A minibinder for a Roseobacter 3-oxoacyl-(acyl-carrier-protein) reductase

The target was this reductase from Roseobacter sp. MED193, possibly just one domain of it: MMLSKAAIPEMRKVGGGRIINIGSTGSLGAEPGFGAYTAMKHGLVGLSKTLAAEFGADGILCNTVCPGYIATDMHNAANARLAEENHVSLEEIKAQRYANVALREAGLPVDVANAVAYLAGPQSNYVTGINLPVTGGVPAGI

The starting design was a 67-residue minibinder: MSAEEEAVEFFARVIAHLAPRLDRGEPATIAVNRPFPDPRRLEAFSPDGEPFGRASRSRREFLEALR

In silico complex, binder last:
């Protein structure tokens, strides 16, 4: 990911800006364990903290949003496929996949958008260098 | 609709546009060029870090570029 090399100079010219990194989703479910997913999330959070510290004096805020399961077309298709392949109801697949999600459901793209809008908007002027999980309450790590 | 509601709707379309890449494990970056009092002057970058072709244009023009 080549962060906005052109964007930082432009933000400096206008006295500030917002950089929001968005992590990959957990939508595929059959990922090669949590290691790669977790490492990617940690890398993005580290980058946000570094940029926040380096460019904060320029009025540039940098944060990370880490989505969990999000009900995209791909995620929904995967649920339907698993239900068909395992000869169980869709609700049974969802119960299994979301068992570790406190809200017991996938989020929606608009749930991620709300977080992004908050970090991009005027009510977060003192928020920089954070990770904001949008996961429905997944207790592990990031 | 309010400016806040318009901004959320705009970012929902950005998230929907980015979703296939995010689902494939490719993170993305969104950059806006100033503190957010006017969502109509927003700028976003592709998952590859390239600016969208309508940077610094109105929100409407930017949304068209996402189609």
């Amino acid at each position: 990911m080549m962060l906005s090399k052109a964007a930082i100079p432009e933000m400096r010219k206008v006295g500030g800006g917002r950089i929001i990194n968005i992590g990959s989703t957990g939508s595929l479910g059959a990922e090669p364990g949590f290691g790669a997913y977790t490492a990617m999330k940690h890398g993005l959070v580290g980058l946000s903290k570094t940029l926040a510290a380096e460019f904060g004096a320029d009025g540039i805020l940098c944060n990370t949003v880490c989505p969990g399961y999000i009900a995209t077309d791909m995620h929904n298709a995967a649920n339907a496929r698993l239900a068909e392949e395992n000869h169980v109801s869709l609700e049974e697949i969802k119960a299994q996949r979301y068992a570790n999600v406190a809200l017991r459901e996938a989020g929606l793209p608009v749930d991620v958008a709300n977080a992004v809008a908050y970090l991009a908007g005027p009510q977060s002027n003192y928020v920089t260098g954070i990770n904001l999980p949008v996961t429905g309450g997944v207790p592990a790590g990031i | 609709m309010s400016a806040e509601e318009e901004a959320v709707e705009f970012f929902a379309r950005v998230i929907a546009h980015l979703a296939p890449r995010l689902d494939r494990g490719e993170p993305a970056t969104i950059a806006v060029n100033r503190p957010f009092p006017d969502p109509r002057r927003l700028e976003a970058f592709s998952p590859d870090g390239e600016p969208f072709g309508r940077a610094s244009r109105s929100r409407r023009e930017f949304l068209e570029a996402l189609r």

The site centred on a target strand, Gly17 to Ile22. The binder's first strand paired with it, while its first helix lay across the target helix carrying Ala113 and reached toward target Thr25 and Thr72. Nothing here was measured experimentally; the structures and binding effects were all computational predictions. Each variant was made from, and compared with, the best so far, which we will call the working design.

1. We began with I30N and R34K, and predicted affinity fell sharply. The variant could not be placed reliably on the target. Binder Ile30, in the first strand, had made a backbone hydrogen bond to target Ile20 and rested against target Ile22, whereas binder Arg34, in a loop, had no consistent partner. A polar amide probably suited that greasy spot poorly, though the mutations were not tested apart.

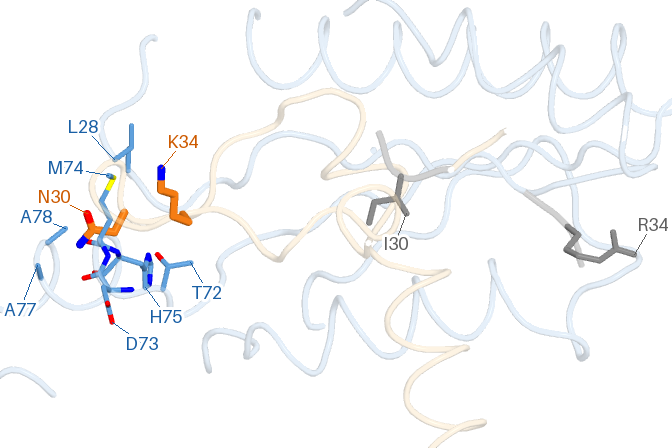
I30N and R34K, laid onto the earlier design's pose, with old side chains gray, new ones orange and target residues, including Thr72, Met74 and His75, blue. Throughout, dashed lines are the polar contacts of just the one model drawn; the description keeps to bonds found in a majority of the models.

2. With D23L, E26L and D48E, the binder was predicted to bind much more weakly, and its position became uncertain. Binder Asp23, in the first helix, had hydrogen-bonded to target Thr25, Ser27 and Thr72, which a leucine side chain cannot do. The two loop residues had only grazed target Ser24 and Met2, making the aspartate the likeliest loss.

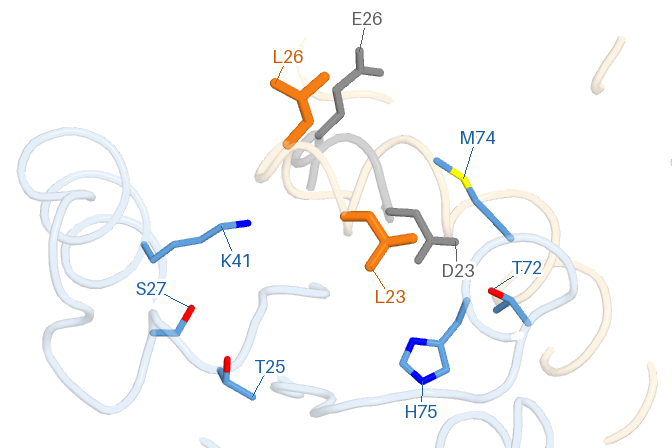
D23L and E26L, with target Thr25, Ser27, Thr72 and Met74.

3. A12I, T29N and F45M together were expected to reduce affinity greatly. No dependable complex emerged. In the binder's first strand, Thr29 had touched target Leu3 and hydrogen-bonded to target Asn21; in its second, Phe45 had covered target Ala7. Its helical Ala12 had merely brushed target Ala113. Losing threonine's strand-favoring branch or the aromatic ring might have mattered.

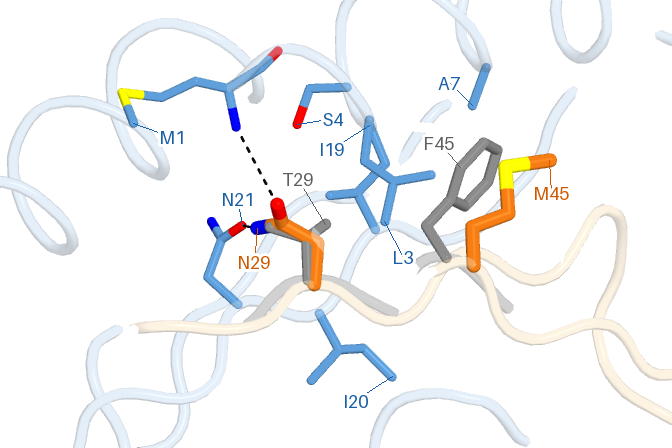
T29N and F45M, with target Leu3, Ala7 and Asn21.

4. Next came A28V, V32L and N33A, all in the first strand, and the modelled interface improved. Binder Val28 and Leu32 kept the backbone hydrogen bonds to target Ile22 and Arg18, and the longer leucine also reached target Ala120. Binder Ala33, like the asparagine, made only glancing contact. Elsewhere, binder Glu4 and Leu22 gained hydrogen bonds to target Gln123 and Thr25, while binder Asp23 lost its bond to target Ser27. Extra nonpolar contact and valine's preference for strands may both have helped. This became the working design.

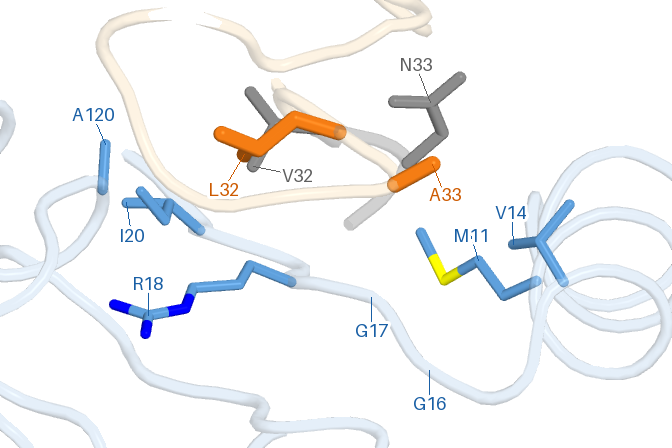
V32L and N33A, with target Val14, Gly16, Arg18 and Ala120.

5. The variant carrying D23Y, I30L and F45D was expected to be a far weaker binder. Its placement was unreliable. A bulky ring replaced the small aspartate bonded to target Thr25 and Thr72, the strand residue paired with target Ile20 changed shape, and a charge replaced the ring lying on target Leu3 and Ala7. Any of these could have been responsible.

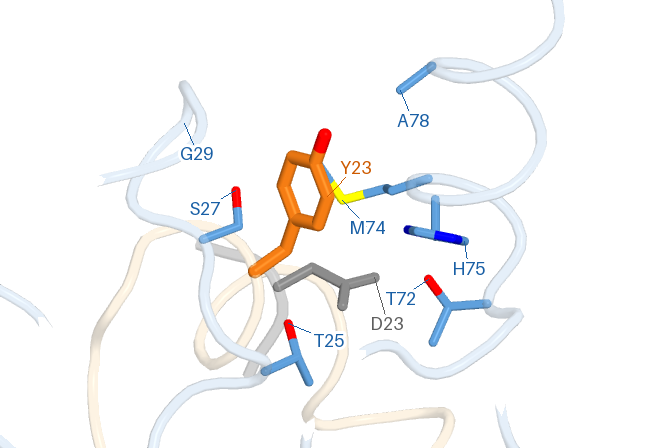
D23Y, with target Thr25, Ser27, Thr72 and Met74.

6. On introducing A19L, R24Y and L32Y, the modelled interface deteriorated severely, leaving no credible arrangement. In the binder's helix, Ala19 had sat against target Thr72 and Arg24 had skimmed target Leu28; its Leu32 had fitted against target Arg18 and Ala120. Larger side chains at 19 or 32 may have crowded the interface.

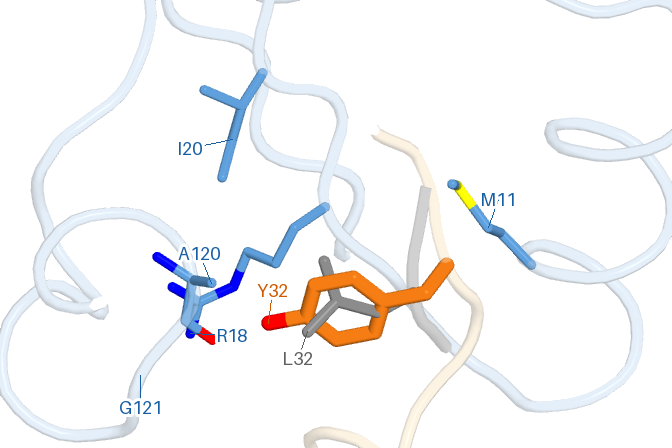
L32Y, with target Arg18, Ile20 and Ala120.

7. F11M, D23Q and F36W were expected to reduce affinity. In the binder's helix, Phe11 had spanned target Ala113, Val116, Ala117 and Ala120, but methionine reached only the first two. Binder Gln23 touched target Ser27 and Met74 but lacked the aspartate's hydrogen bonds. In the loop, binder Trp36 lay against target Ala117 and Ala120, without the earlier backbone bond to Ala120. New contacts elsewhere apparently did not make up for these losses.

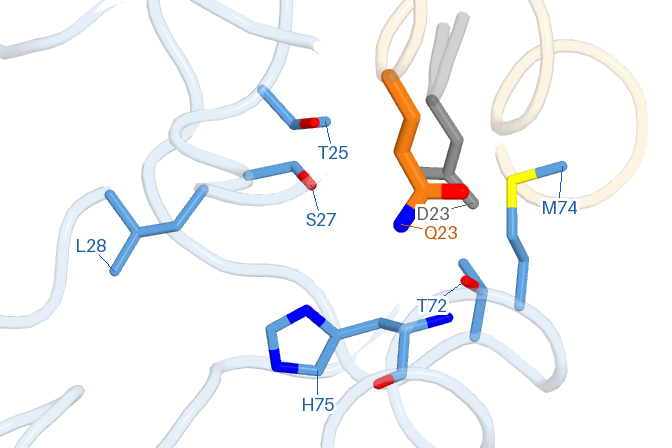
D23Q, with target Thr25, Ser27, Thr72 and Met74.

8. We then had F11A with L18M, for which predicted affinity fell steeply. The binder no longer settled convincingly on the target. Its Leu18, in the helix, had hardly met target Ile22, so the more plausible cause was shrinking binder Phe11 to a methyl group, too small to cover the nonpolar patch from target Ala113 to Ala120.

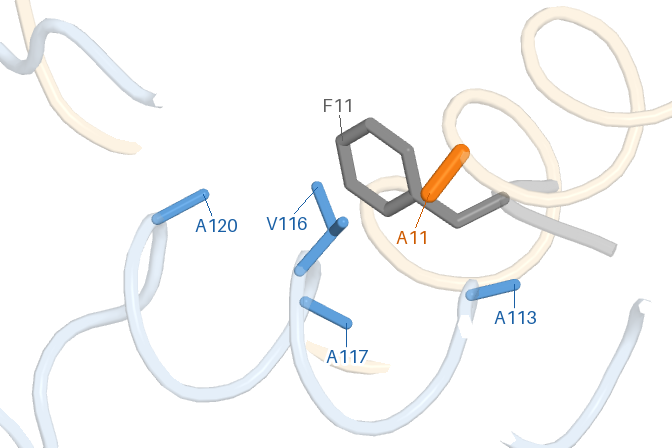
F11A, with target Ala113, Val116, Ala117 and Ala120.

9. F11M, this time with L18F, was predicted to bind far more weakly. Binder Met11 reached target Ala113, Val116 and Ala117 but again missed Ala120. Binder Phe18 found no lasting partner, and binder Leu22 lost a hydrogen bond to target Thr25. A flat ring seemed to suit this patch better than a flexible chain, although position 11 was never changed alone.

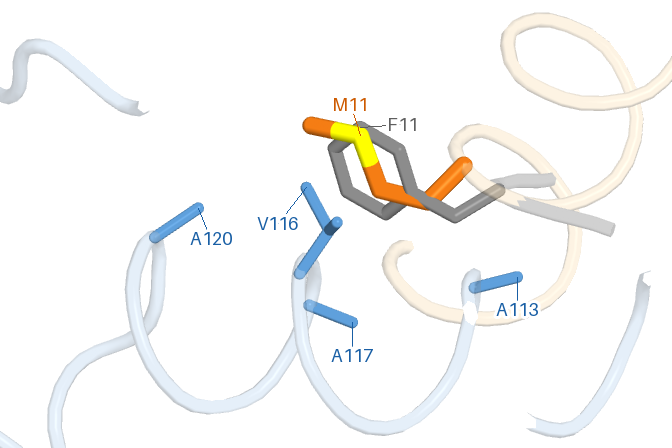
F11M, with target Ala113, Val116, Ala117 and Ala120.

10. A12Y and R41K were expected to enhance affinity. Where the binder's helical Ala12 had just brushed target Ala113, tyrosine extended onto target Pro109 and Val110. Binder Asp23 also regained its bond to target Ser27. In the second strand, binder Lys41 only grazed target Glu10, losing arginine's salt bridge, so the added nonpolar coverage was the likelier benefit. Both mutations were carried forward.

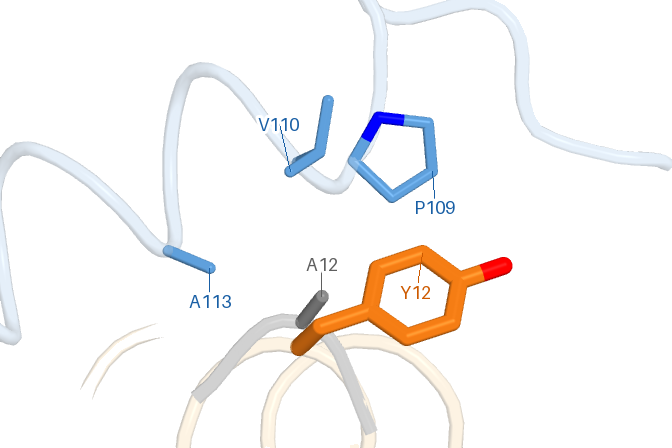
A12Y, with target Pro109, Val110 and Ala113.

11. With F36M and E43F, the binder was predicted to bind more tightly. Its Met36 preserved both the backbone bond and the side-chain contact with target Ala120. In its second strand, Glu43 had scarcely reached target Ala7, but phenylalanine settled onto target Ala6, Ala7 and Glu10, plausibly covering the alanines and removing a negative charge near the glutamate. Binder Arg34 also gained a backbone bond to target Gly16, and binder Arg40 met target Val14. The working design took both mutations.

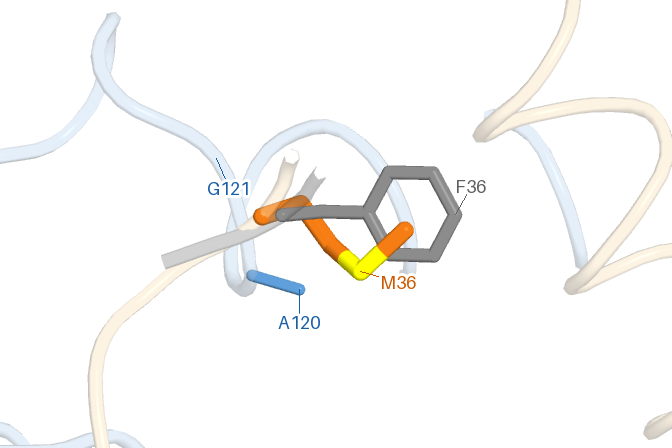
F36M, with target Ala120 and Gly121.

12. The pair E4R and R34G gave what was expected to be a much weaker binder. The helical binder Glu4 had been only faintly in touch with target Gln123, and arginine found no partner. Binder Gly34 kept the backbone bond to target Gly16 but lost the contact with target Val14, and nearby binder Met36 lost its bond to target Ala120. Glycine's flexibility may have loosened this loop.

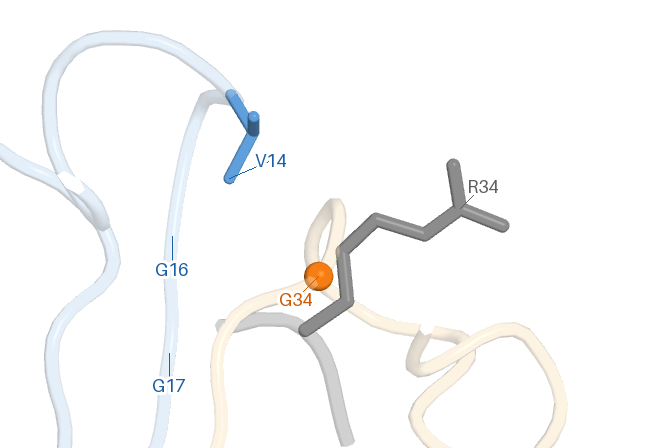
R34G, with target Val14, Gly16 and Gly17.

13. After L22A and E26K, the modelled interface deteriorated badly. Binder Leu22, late in the helix, had nestled against target Ile22 and Ser24 with a backbone bond to target Thr25; alanine retained only a faint touch. Binder Lys26 skimmed target Ser24 much as glutamate had, and binder Pro27 lost target Leu44. The missing leucine bulk was the more likely explanation.

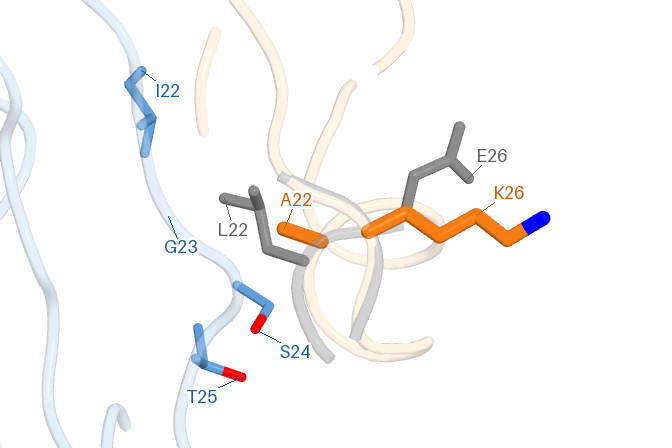
L22A and E26K, with target Ile22, Ser24 and Thr25.

14. For I15E, L32M and R40Y, predicted affinity dropped a long way, and no trustworthy complex was obtained. The binder's helical Ile15 had lain on target Pro109, Val112 and Ala113, an unwelcoming surface for a charge. That was a plausible cause, but the changes at binder Leu32, against target Arg18 and Ala120, and binder Arg40, against target Val14, could have contributed.

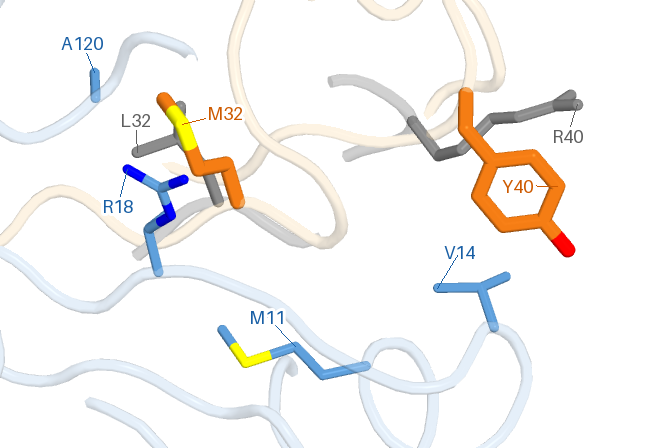
L32M and R40Y, with target Val14, Arg18 and Ala120.

15. E26D and F45L were expected to reduce affinity heavily. Binder Asp26 kept the same light touch on target Ser24. Binder Phe45 had covered target Met2, Leu3 and Ala7, whereas leucine met only target Leu3 and Ser4, and binder Pro51 also lost Met2. This surface appeared to need the ring's breadth as well as its hydrophobicity.

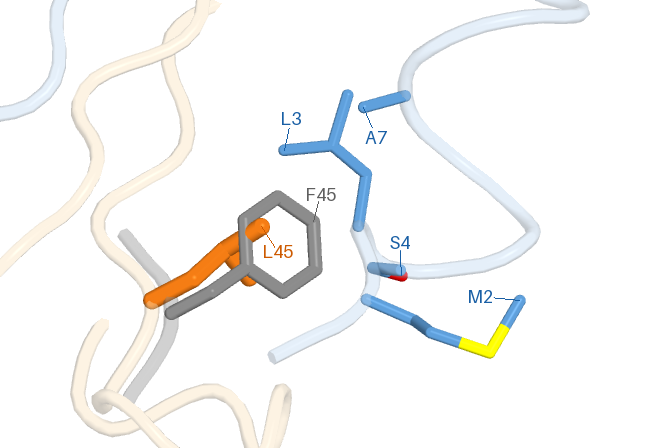
F45L, with target Met2, Leu3, Ser4 and Ala7.

16. With Y12L, P35R and F52I, predicted affinity rose. Binder Leu12 kept tyrosine's contacts with target Pro109 and Val110. In the loop, binder Pro35 had touched only target Arg18; arginine added contact with target Pro122 and a hydrogen bond to target Asn125, perhaps outweighing the like charge of Arg18. Binder position 52 stayed uninvolved. Binder Val28 gained contact with target Ile22, while binder Ile15 lost target Pro109 and Ala113, and binder Ala19 lost target Thr72. These mutations were kept.

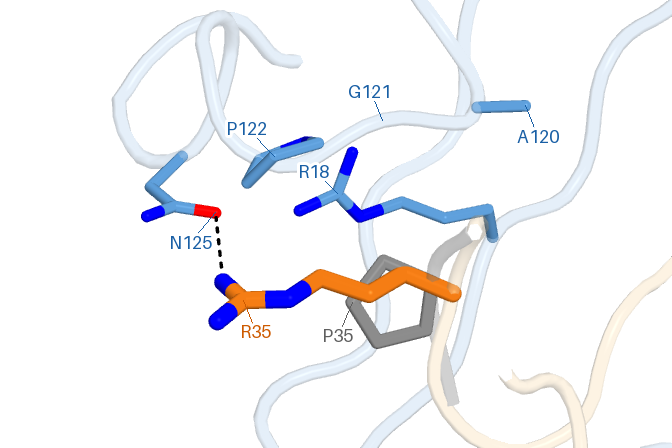
P35R, with target Arg18, Pro122 and Asn125.

That last variant was the best overall, with a confidently modelled interface, and was predicted to bind far more tightly than the starting design: MSAEEEAVEFFLRVIAHLAPRLDRGEPVTIALARRMPDPRKLFAFSPDGEPIGRASRSRREFLEALR

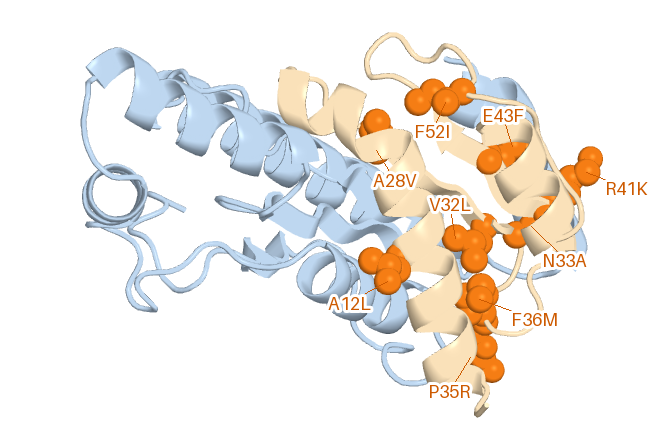
The final complex, with the target pale blue, the binder pale orange and side chains that differ from the start as orange spheres.

So what did this target want? Since mutations always came in groups, each preference was an inference. The predictions favored a binder strand paired with target Arg18 to Ile22, carrying valine at 28, threonine at 29, isoleucine at 30 and leucine at 32. On the binder's helix, they favored Phe11 over the patch from target Ala113 to Ala120, leucine or tyrosine at 12 for target Pro109 and Val110, and nonpolar Ile15 and Leu22 for target Val112 and Ile22. Binder Asp23 supplied a short hydrogen-bond acceptor for target Thr25 and Thr72.

On the other flank, the predictions favored aromatic rings at binder positions 43 and 45 against the target's first helix. In the loop after the paired strand, they favored arginines at 34 and 35, reaching target Val14 and Asn125. They argued against shrinking the binder's nonpolar anchors at 11, 22 and 45, putting charge at 15 or 45, replacing Asp23, placing glycine at 34, or adding bulk at 19 and 32.